Design review: a nanobody against the ribosomal protein bL9

The target was the large ribosomal subunit protein bL9 from a Synechococcus species, a protein that helps build the large subunit of the bacterial ribosome. The sequence modelled may be only one domain of it. The structures and the binding outcomes below are all computed, and only laboratory work could confirm them.

Target, bL9: MAKDVQVMLRQAVPGLGKPGEVVSVRPGYARNYLFPRQMAVRLTPGLLKEQQMRREQEAARKLAEKQQAENYKKALETIGRFVIRKKVGEKDLLFGQVTASDIAEVVLATSGLDIDRRNVLLDEEIKKTGVYLVQVKLHPEVTATLRIQVTPE

The binder was a nanobody of 120 residues, numbered here straight along the chain rather than by an antibody scheme.

Starting binder: QVQLVESGGGLVQAGGSLRLSCAASGSLDDFDILGWYRQAPGKQREVVATSFNEDVIIYADSVKGRFTISRDNDKNTVDLQMNNLKPEDTADYYCRAIKISDTYDYLDYWGQGTQVTVSS

Predicted complex (target, then binder):
């Protein structure tokens, strides 16, 4: 039995691993199947260093994204309340509703922060004046709670 | 009645630096939000930097790492240090101050602007 060799996968291989993983395989499997199909490459010290640098760069990028989201959350929550003025009919009913776009617009106008309206979570329709708590998903691990005051114009 | 007056604009070569200053007639401590905005010819006014207090500052992506907003309470100014200037930074620059009143009305003050031109 020939001794196993270490290879780095270039793509997902069922039963073996994910792209970028280092796995041990029989030499014939690597030589006759993996290498010709460009599914893996022979592991070298340079390739290991490149893999580690790529992993470190990805981790740093993810941390920076979360930290930026935490700063946005702090800024939004420092403001305390965002005021949206709408035309009002009878009994405090709006002639429409407050939308995610309205919320993104007031945040931009008041604070200069550009948030994506698709990340504004409206669990209930806002059709009356009042104060509403609205969540904005800034990052998978970071959610800001905005206090929205809807008042007659 | 608060007045905001910008200064420090001018002509500078690409790669250069300028420091803008915004003097307020009232105390800057009375405001909840302080910011710098800019408007290039034919474009809409855009945010450059916003300070929610000394510790919470957000910059536009286009100026991160190059611009720094700061407050000088002794001079009662909010300043914008602009480094490594590019031709696309050419614009009128405006200071803005917002106070959120007890009734959550916005008292929104703008300066008259100062022109920055960055030549190639």
């Amino acid at each position: 039995m020939a001794k196993d060799v270490q290879v780095m996968l270039r793509q997902a291989v069922p039963g073996l691993g994910k792209p970028g993983e280092v796995v041990s395989v029989r030499p014939g499997y690597a030589r006759n199947y993996l290498f010709p199909r460009q599914m893996a490459v022979r592991l070298t010290p340079g390739l290991l260093k490149e893999q580690q640098m790529r992993r470190e760069q990805e981790a740093a990028r993810k941390l920076a994204e979360k930290q930026q989201a935490e700063n946005y959350k702090k800024a939004l929550e420092t403001i305390g309340r965002f005021v949206i003025r709408k035309k009002v009919g009878e009994k405090d009913l709006l002639f429409g509703q407050v939308t995610a776009s309205d919320i993104a617009e007031v945040v931009l106008a008041t604070s200069g922060l550009d948030i994506d309206r698709r990340n504004v979570l409206l669990d209930e329709e806002i059709k009356k004046t009042g104060v509403y708590l609205v969540q904005v998903k800034l990052h998978p691990e970071v959610t800001a709670t905005l206090r929205i005051q809807v008042t007659p114009e | 009645q608060v007045q905001l007056v910008e200064s420090g604009g001018g002509l500078v070569q690409a790669g250069g630096s300028l420091r803008l200053s915004c003097a307020a007639s009232g105390s800057l401590d009375d405001f909840d939000i302080l910011g710098w905005y800019r408007q290039a010819p034919g474009k809409q006014r855009e945010v450059v930097a916003t300070s929610f207090n000394e510790d919470v500052i957000i910059y536009a992506d286009s100026v991160k790492g190059r611009f720094t907003i700061s407050r000088d309470n002794d001079k009662n100014t909010v300043d914008l240090q602009m480094n490594n200037l590019k031709p696309e930074d050419t614009a009128d620059y405006y200071c803005r101050a917002i106070k959120i009143s007890d009734t959550y009305d916005y008292l929104d003050y703008w300066g008259q602007g100062t022109q920055v031109t960055v030549s190639s």

The site lay where a helix, a pair of loops and some strand residues of the target came together. The helix offered Asn71, Tyr72, Lys74, Ala75 and Thr78, a mix of polar and small side chains. Next to it were Ile79 and Arg81 in a loop, then Val83 and Arg85 on a strand. Ala109, Thr110 and Ser111 ended a second helix, with Gly112 and Leu113 just beyond. The starting nanobody covered the first helix mainly with CDR2, through Phe52, Val56 and Ile58. CDR3 reached the arginines and the second helix, through Arg96, Tyr104, Asp105 and Tyr106, while Ile33 of CDR1 sat against Ile79 and Thr110.

The first mutant carried Ile100Val in CDR3. Its predicted affinity for the target was essentially unchanged, so the parent stayed as it was. Ile100 had only grazed the target's Ile79 and Arg81, and the slightly shorter valine did the same. Nearby, Tyr104 of the binder lost its contact with Arg81 while the backbone of Ser101 gained a hydrogen bond to that arginine. Trimming a side chain that made so little contact probably cost little.

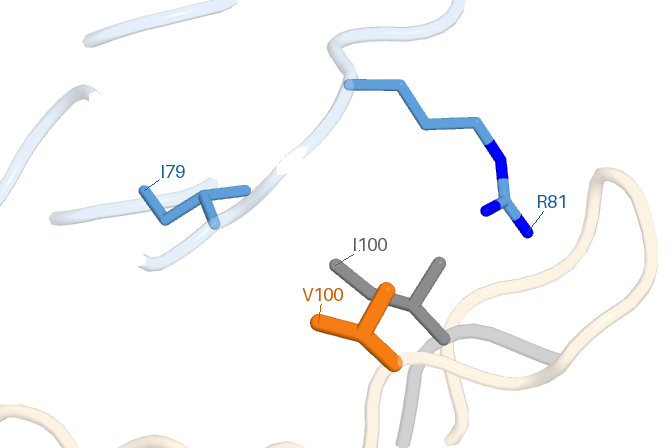
Ile100Val, with the old side chain in gray, the new one in orange and the target's Ile79 and Arg81 in blue. Only one of the repeated predictions is pictured each time, with dashes for its possible hydrogen bonds; the text counts only contacts that most of the models share.

The next mutant carried Asn53Tyr in CDR2. Set against the parent, it was predicted to be the weaker binder, and it was not carried forward. Asn53 made only a light contact with the target's Thr78. The model could not place Tyr53 with any confidence, so its contacts cannot be described. A plausible reading is that the much larger aromatic ring was hard to fit where a small polar residue had been.

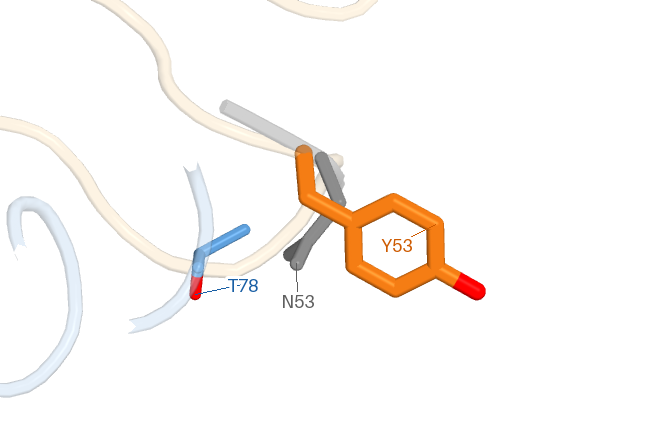
Asn53Tyr beside the target's Thr78.

Phe52Asn, also in CDR2, was predicted to yield a much looser binder of the target, and the parent was retained. Phe52 had been a hub of the interface, lying against the target's Ala75, Thr78, Ile79, Ser111 and Leu113. The asparagine had no reliable modelled position. The likely reason for the large loss is that a small polar side chain cannot replace the broad nonpolar surface of a phenylalanine.

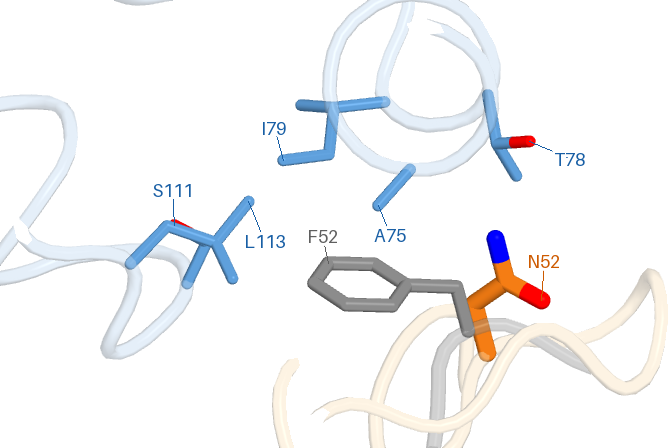
Phe52Asn laid onto the earlier design's pose, with the target's Ala75, Thr78, Ile79, Ser111 and Leu113.

The Thr103Ser mutant was built from the same parent. Toward the target it was predicted to be neither stronger nor weaker, and the parent did not change. Thr103, in CDR3, had no lasting contact with the target, and Ser103 came only into marginal contact with Arg81. Around it, the salt bridge from the binder's Asp105 to the target's Arg85 disappeared, Tyr106 gained a contact with Ile79, and Val56 exchanged Ala75 for Asn71. Threonine and serine are both small and carry a hydroxyl, which fits the flat result.

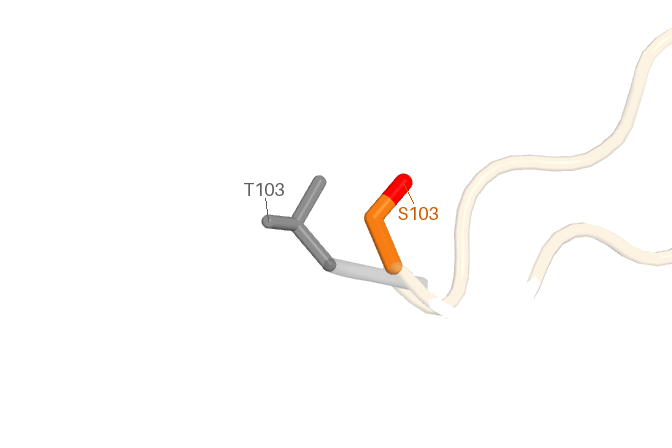
Thr103Ser, with no target residue close enough to be drawn.

Arg96Leu, in CDR3, left the binder a far weaker one by prediction, and it was set aside. The side chain of Arg96 had formed a hydrogen bond to the backbone of the target's Ala109. Leucine has no polar group with which to make that bond, and the model found no dependable place for it. Losing the hydrogen bond is the simplest explanation for so large a drop.

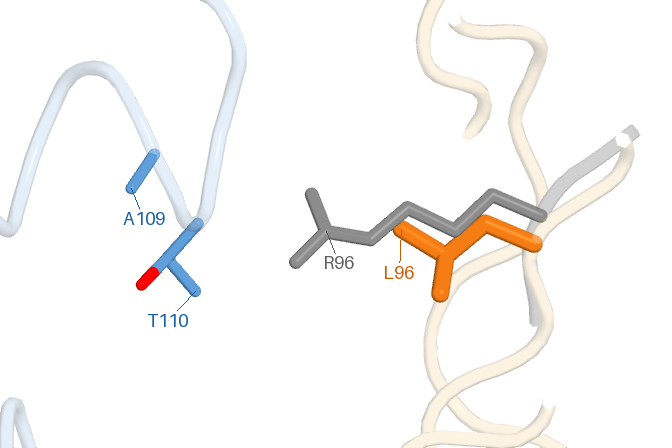
Arg96Leu near the target's Ala109 and Thr110.

Position 52 was then revisited with Phe52Trp. Predicted affinity for the target was reduced, though not as drastically as with asparagine, and the parent kept its phenylalanine. The old ring touched Ala75, Thr78, Ile79, Ser111 and Leu113 of the target, whereas the tryptophan could not be positioned confidently. An aromatic side chain was evidently not enough by itself, and the extra bulk of tryptophan may have been too much for this spot.

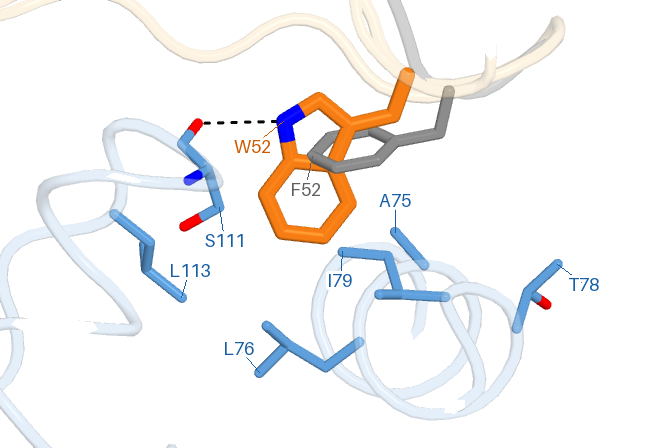
Phe52Trp among the target's Ala75, Thr78, Ile79, Ser111 and Leu113.

The following mutant carried Tyr104Ala in CDR3. Against the parent it was predicted to be stronger, and it became the new parent. Tyr104 had lain against the target's Arg81 and Gln149, and the much smaller Ala104 rested on Thr151 instead. Elsewhere, Val56 added a contact with Asn71, and the backbone of Ser101 formed a hydrogen bond to Arg81. Removing a large side chain may have let the loop settle better, but the contacts alone do not prove it.

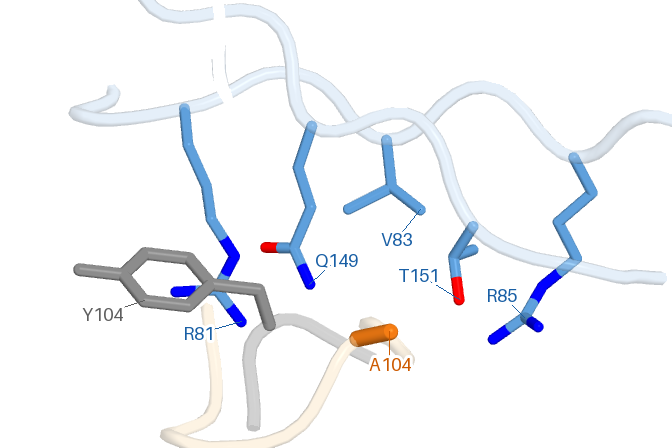
Tyr104Ala beside the target's Arg81, Gln149 and Thr151.

Two CDR2 substitutions were made together on this new parent, Val56Trp and Ile58Gly. The pair was predicted to yield a far looser binder of the target, and neither was kept. Val56 had covered Asn71, Lys74 and Ala75 of the target's helix, while Ile58 had covered Asn71, Tyr72 and Leu113. Neither replacement had a trustworthy modelled position. Glycine has no side chain with which to replace isoleucine's nonpolar contacts, and tryptophan is far larger than valine, but the pair does not show which change did the harm.

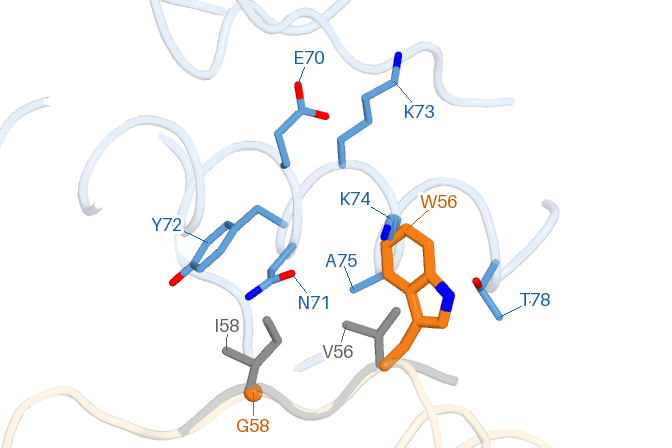
Val56Trp and Ile58Gly laid onto the earlier design's pose, with the target's Asn71, Tyr72, Lys74 and Ala75.

The Ser101Val mutant, altered in CDR3, was built from the Tyr104Ala parent. Toward the target it was predicted to be much the weaker binder, so the parent stood. In the parent, the backbone of Ser101 made a hydrogen bond to the target's Arg81. Valine still has a backbone, so the substitution did not remove the bonding group itself, yet the residue no longer had a confident position. Valine's bulkier, nonpolar side chain may have disturbed the loop here.

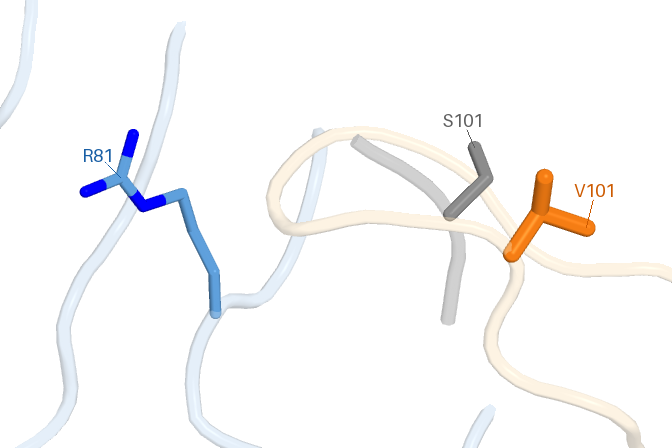
Ser101Val near the target's Arg81.

Asp105Ser, also in CDR3, left an equally good binder by prediction, and the parent was not replaced. Asp105 had formed a salt bridge with the target's Arg85, and Ser105, being uncharged, made no steady contact at all. Losing an ion pair without a predicted penalty suggests that this one contributed little overall.

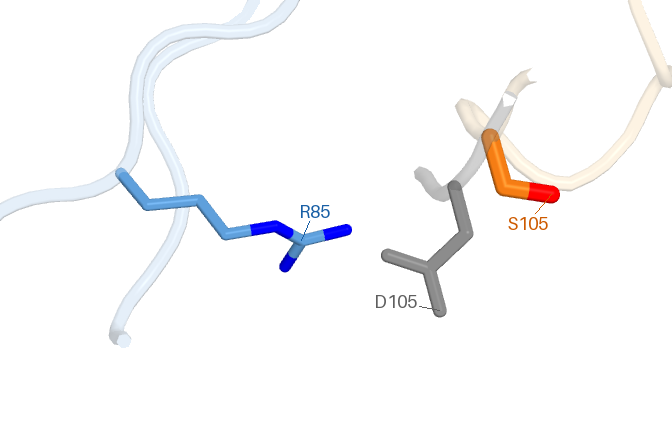
Asp105Ser beside the target's Arg85.

Thr50Ile and Val56Thr were next introduced together in CDR2. Predicted affinity for the target was reduced, and both were dropped. Thr50 had only skimmed Ser111, while Ile50 lay against Gly112. Thr56 still touched Lys74 and Ala75 but lost Val56's contact with Asn71. Ile58 picked up Ala75, and Asn53 gave up Thr78. Gains and losses were mixed, so the contacts do not settle the cause, nor can the two substitutions be told apart.

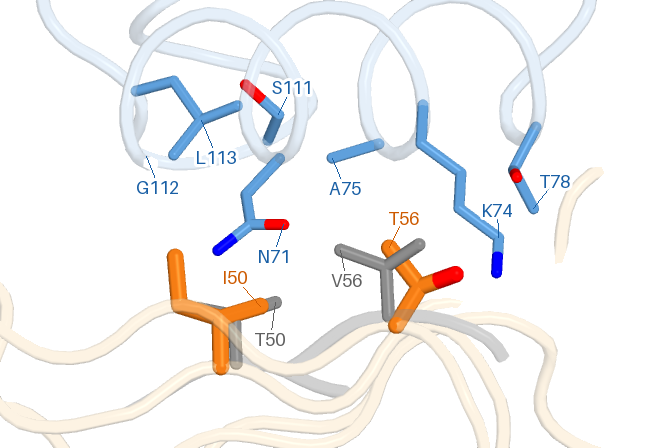
Thr50Ile and Val56Thr near the target's Asn71, Lys74, Ala75, Ser111 and Gly112.

Position 52 came up again, this time with Phe52Tyr. Compared with the parent, the mutant was predicted to be stronger, and it became the new parent. Tyr52 kept all of the phenylalanine's contacts, with Ala75, Thr78, Ile79, Ser111 and Leu113, and its side chain added a hydrogen bond to the backbone of Ser111. Val56 lost its contact with Asn71. Tyrosine is a phenylalanine with a hydroxyl, so the likely benefit was one polar interaction gained with the nonpolar ones intact.

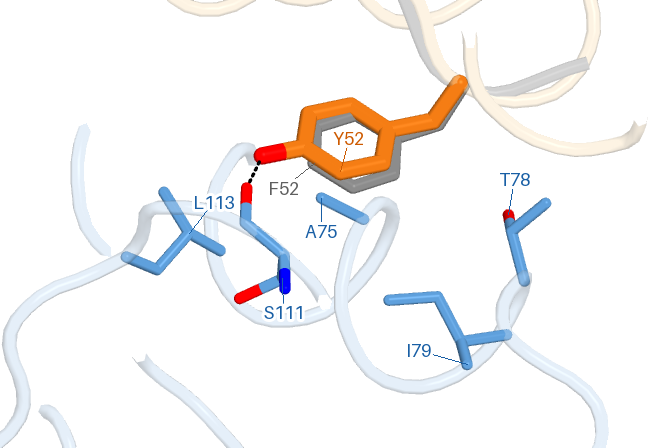
Phe52Tyr among the target's Ala75, Thr78, Ile79, Ser111 and Leu113.

Thr50Gln, applied to the Tyr52 parent, was predicted to yield a looser binder of the target, and it was not adopted. Thr50 had brushed Ser111, and the side chain of Gln50 formed a hydrogen bond to that residue's backbone. The backbone of Thr103 also gained a hydrogen bond to Arg81, while Ile100 lost its contact with the same arginine. On paper the new bonds look favorable, so the contacts do not explain the result. Glutamine's greater size may have carried a cost that they do not show.

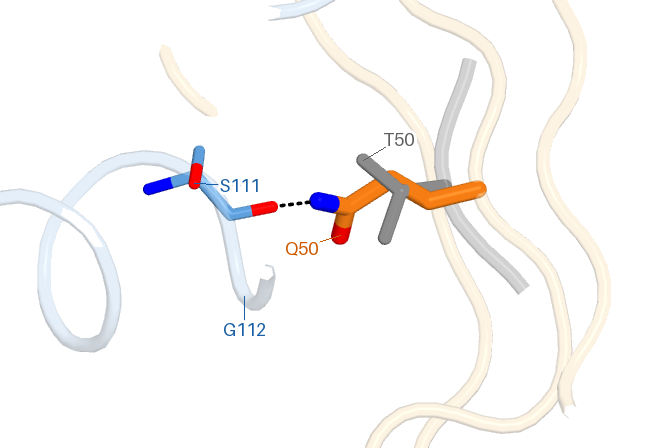
Thr50Gln beside the target's Ser111 and Gly112.

The next mutant joined Asp105Gly and Tyr106Trp, neighbors in CDR3, on the same parent. Toward the target it was predicted to be the stronger binder, and it became the new parent. Asp105 had held a salt bridge with Arg85, and Gly105 barely met Val83 and Arg85. Tyr106 had touched Val83 and formed a hydrogen bond to Thr110, whereas Trp106 lay against Val106, Ala109 and Thr110 of the target's second helix. Asp102 gained a salt bridge with Arg81, and the backbone of Ser101 lost its hydrogen bond there. Tryptophan's larger aromatic surface offers a plausible reason, but the two substitutions were never separated.

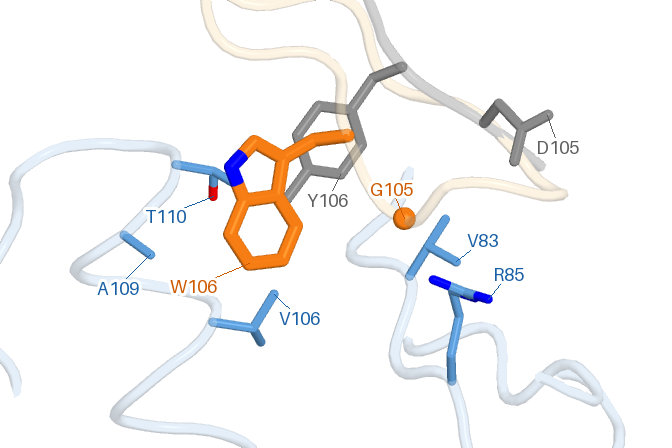
Asp105Gly and Tyr106Trp near the target's Val83, Arg85, Val106, Ala109 and Thr110.

Ile100Val was then repeated in this changed setting. This time it left a far weaker binder by prediction, and the parent kept its isoleucine. Ile100 now lay firmly against Arg81, and Val100 only skimmed Ile79 and Arg81. Three other contacts went too: Asn53 with Thr78, Ile58 with Ala75, and the backbone hydrogen bond from Asp102 to Thr151. Ile98 gained Thr110. The smaller valine probably filled the space less well now that the isoleucine was properly engaged.

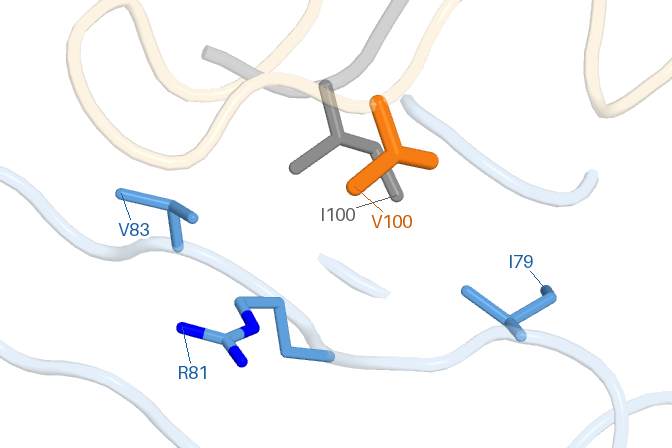
Ile100Val in the later parent, with the target's Ile79, Arg81 and Val83.

Asp102Glu, in CDR3, was predicted to leave affinity for the target unchanged, and the parent remained in place. Asp102 had a salt bridge with Arg81, a side-chain hydrogen bond to Gln149 and a backbone hydrogen bond to Thr151. Glu102 kept both hydrogen bonds and lay against Gln149, but lost the salt bridge. Glutamate has the same charge on a longer side chain, which may be why it was an adequate substitute.

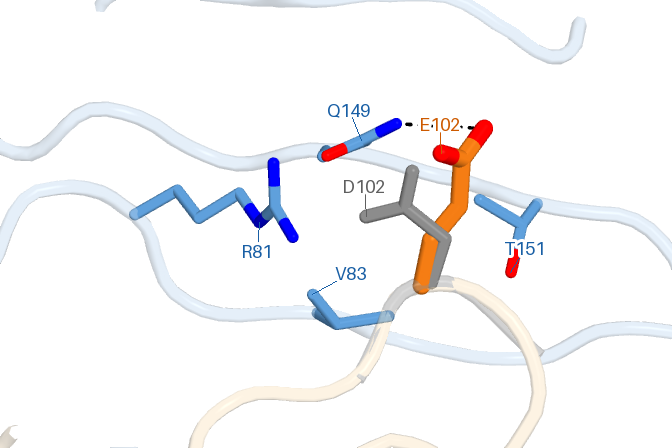
Asp102Glu beside the target's Arg81, Gln149 and Thr151.

Ile33Val, in CDR1, was predicted to be equivalent to the parent, which was therefore kept. Ile33 had touched Ile79 and Thr110, and Val33 held only Ile79. Meanwhile Ile98 gained a contact with Thr110, and Ile100 gained one with Val83. Valine is also nonpolar and only slightly smaller, and these neighboring contacts may have made up for the loss.

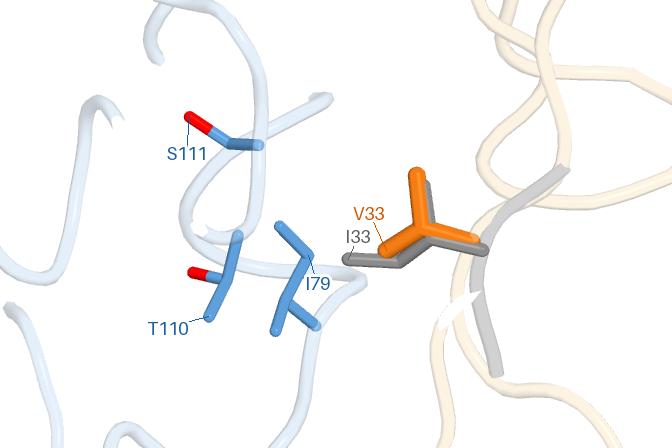
Ile33Val near the target's Ile79, Thr110 and Ser111.

The best design was therefore the parent that came out of the paired Asp105Gly and Tyr106Trp mutant. It differed from the starting nanobody by Phe52Tyr, Tyr104Ala, Asp105Gly and Tyr106Trp, and it was predicted to bind far better than the start, with a confidently modelled interface.

Best binder: QVQLVESGGGLVQAGGSLRLSCAASGSLDDFDILGWYRQAPGKQREVVATSYNEDVIIYADSVKGRFTISRDNDKNTVDLQMNNLKPEDTADYYCRAIKISDTAGWLDYWGQGTQVTVSS

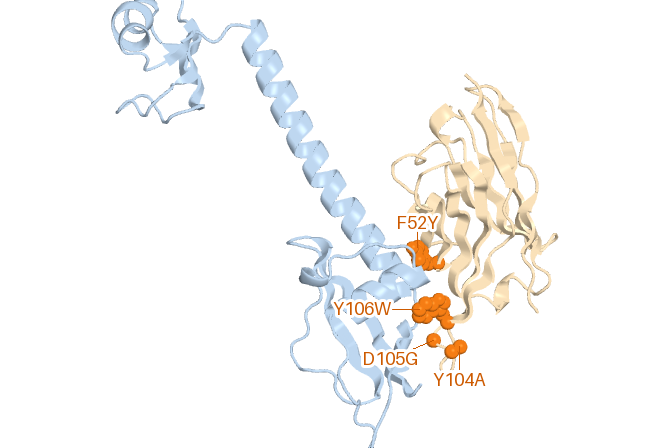
The whole complex, with the target in pale blue, the binder in pale orange and the side chains that differ from the start as orange spheres.

Taken together, the predictions favor a binder that sets an aromatic side chain of the right size against Ala75, Thr78, Ile79, Ser111 and Leu113. At position 52 tyrosine did best, phenylalanine was acceptable, tryptophan was worse and asparagine far worse. They also favor a side chain at position 96 that can hydrogen bond to the backbone of Ala109, as arginine did and leucine could not. Nonpolar residues at 56 and 58 suited the helix around Asn71 to Ala75, although the substitutions there were only tried in pairs. At position 33, isoleucine and valine served equally well.

In CDR3, the predictions favor a small residue at 104, serine rather than valine at 101, and an acid at 102, where aspartate and glutamate were equivalent. Isoleucine at 100 mattered only once the surrounding loop had changed, a reminder that a neutral result can expire when the parent does. Tryptophan at 106 looks promising against Val106, Ala109 and Thr110, but its benefit cannot be separated from that of glycine at 105. The acid at 105 seems dispensable, since serine there cost nothing in the predictions. What to avoid is extra bulk at positions 50 and 53, and the assumption that every new hydrogen bond will help: Thr50Gln gained one to the target's Ser111 and was still predicted to be weaker.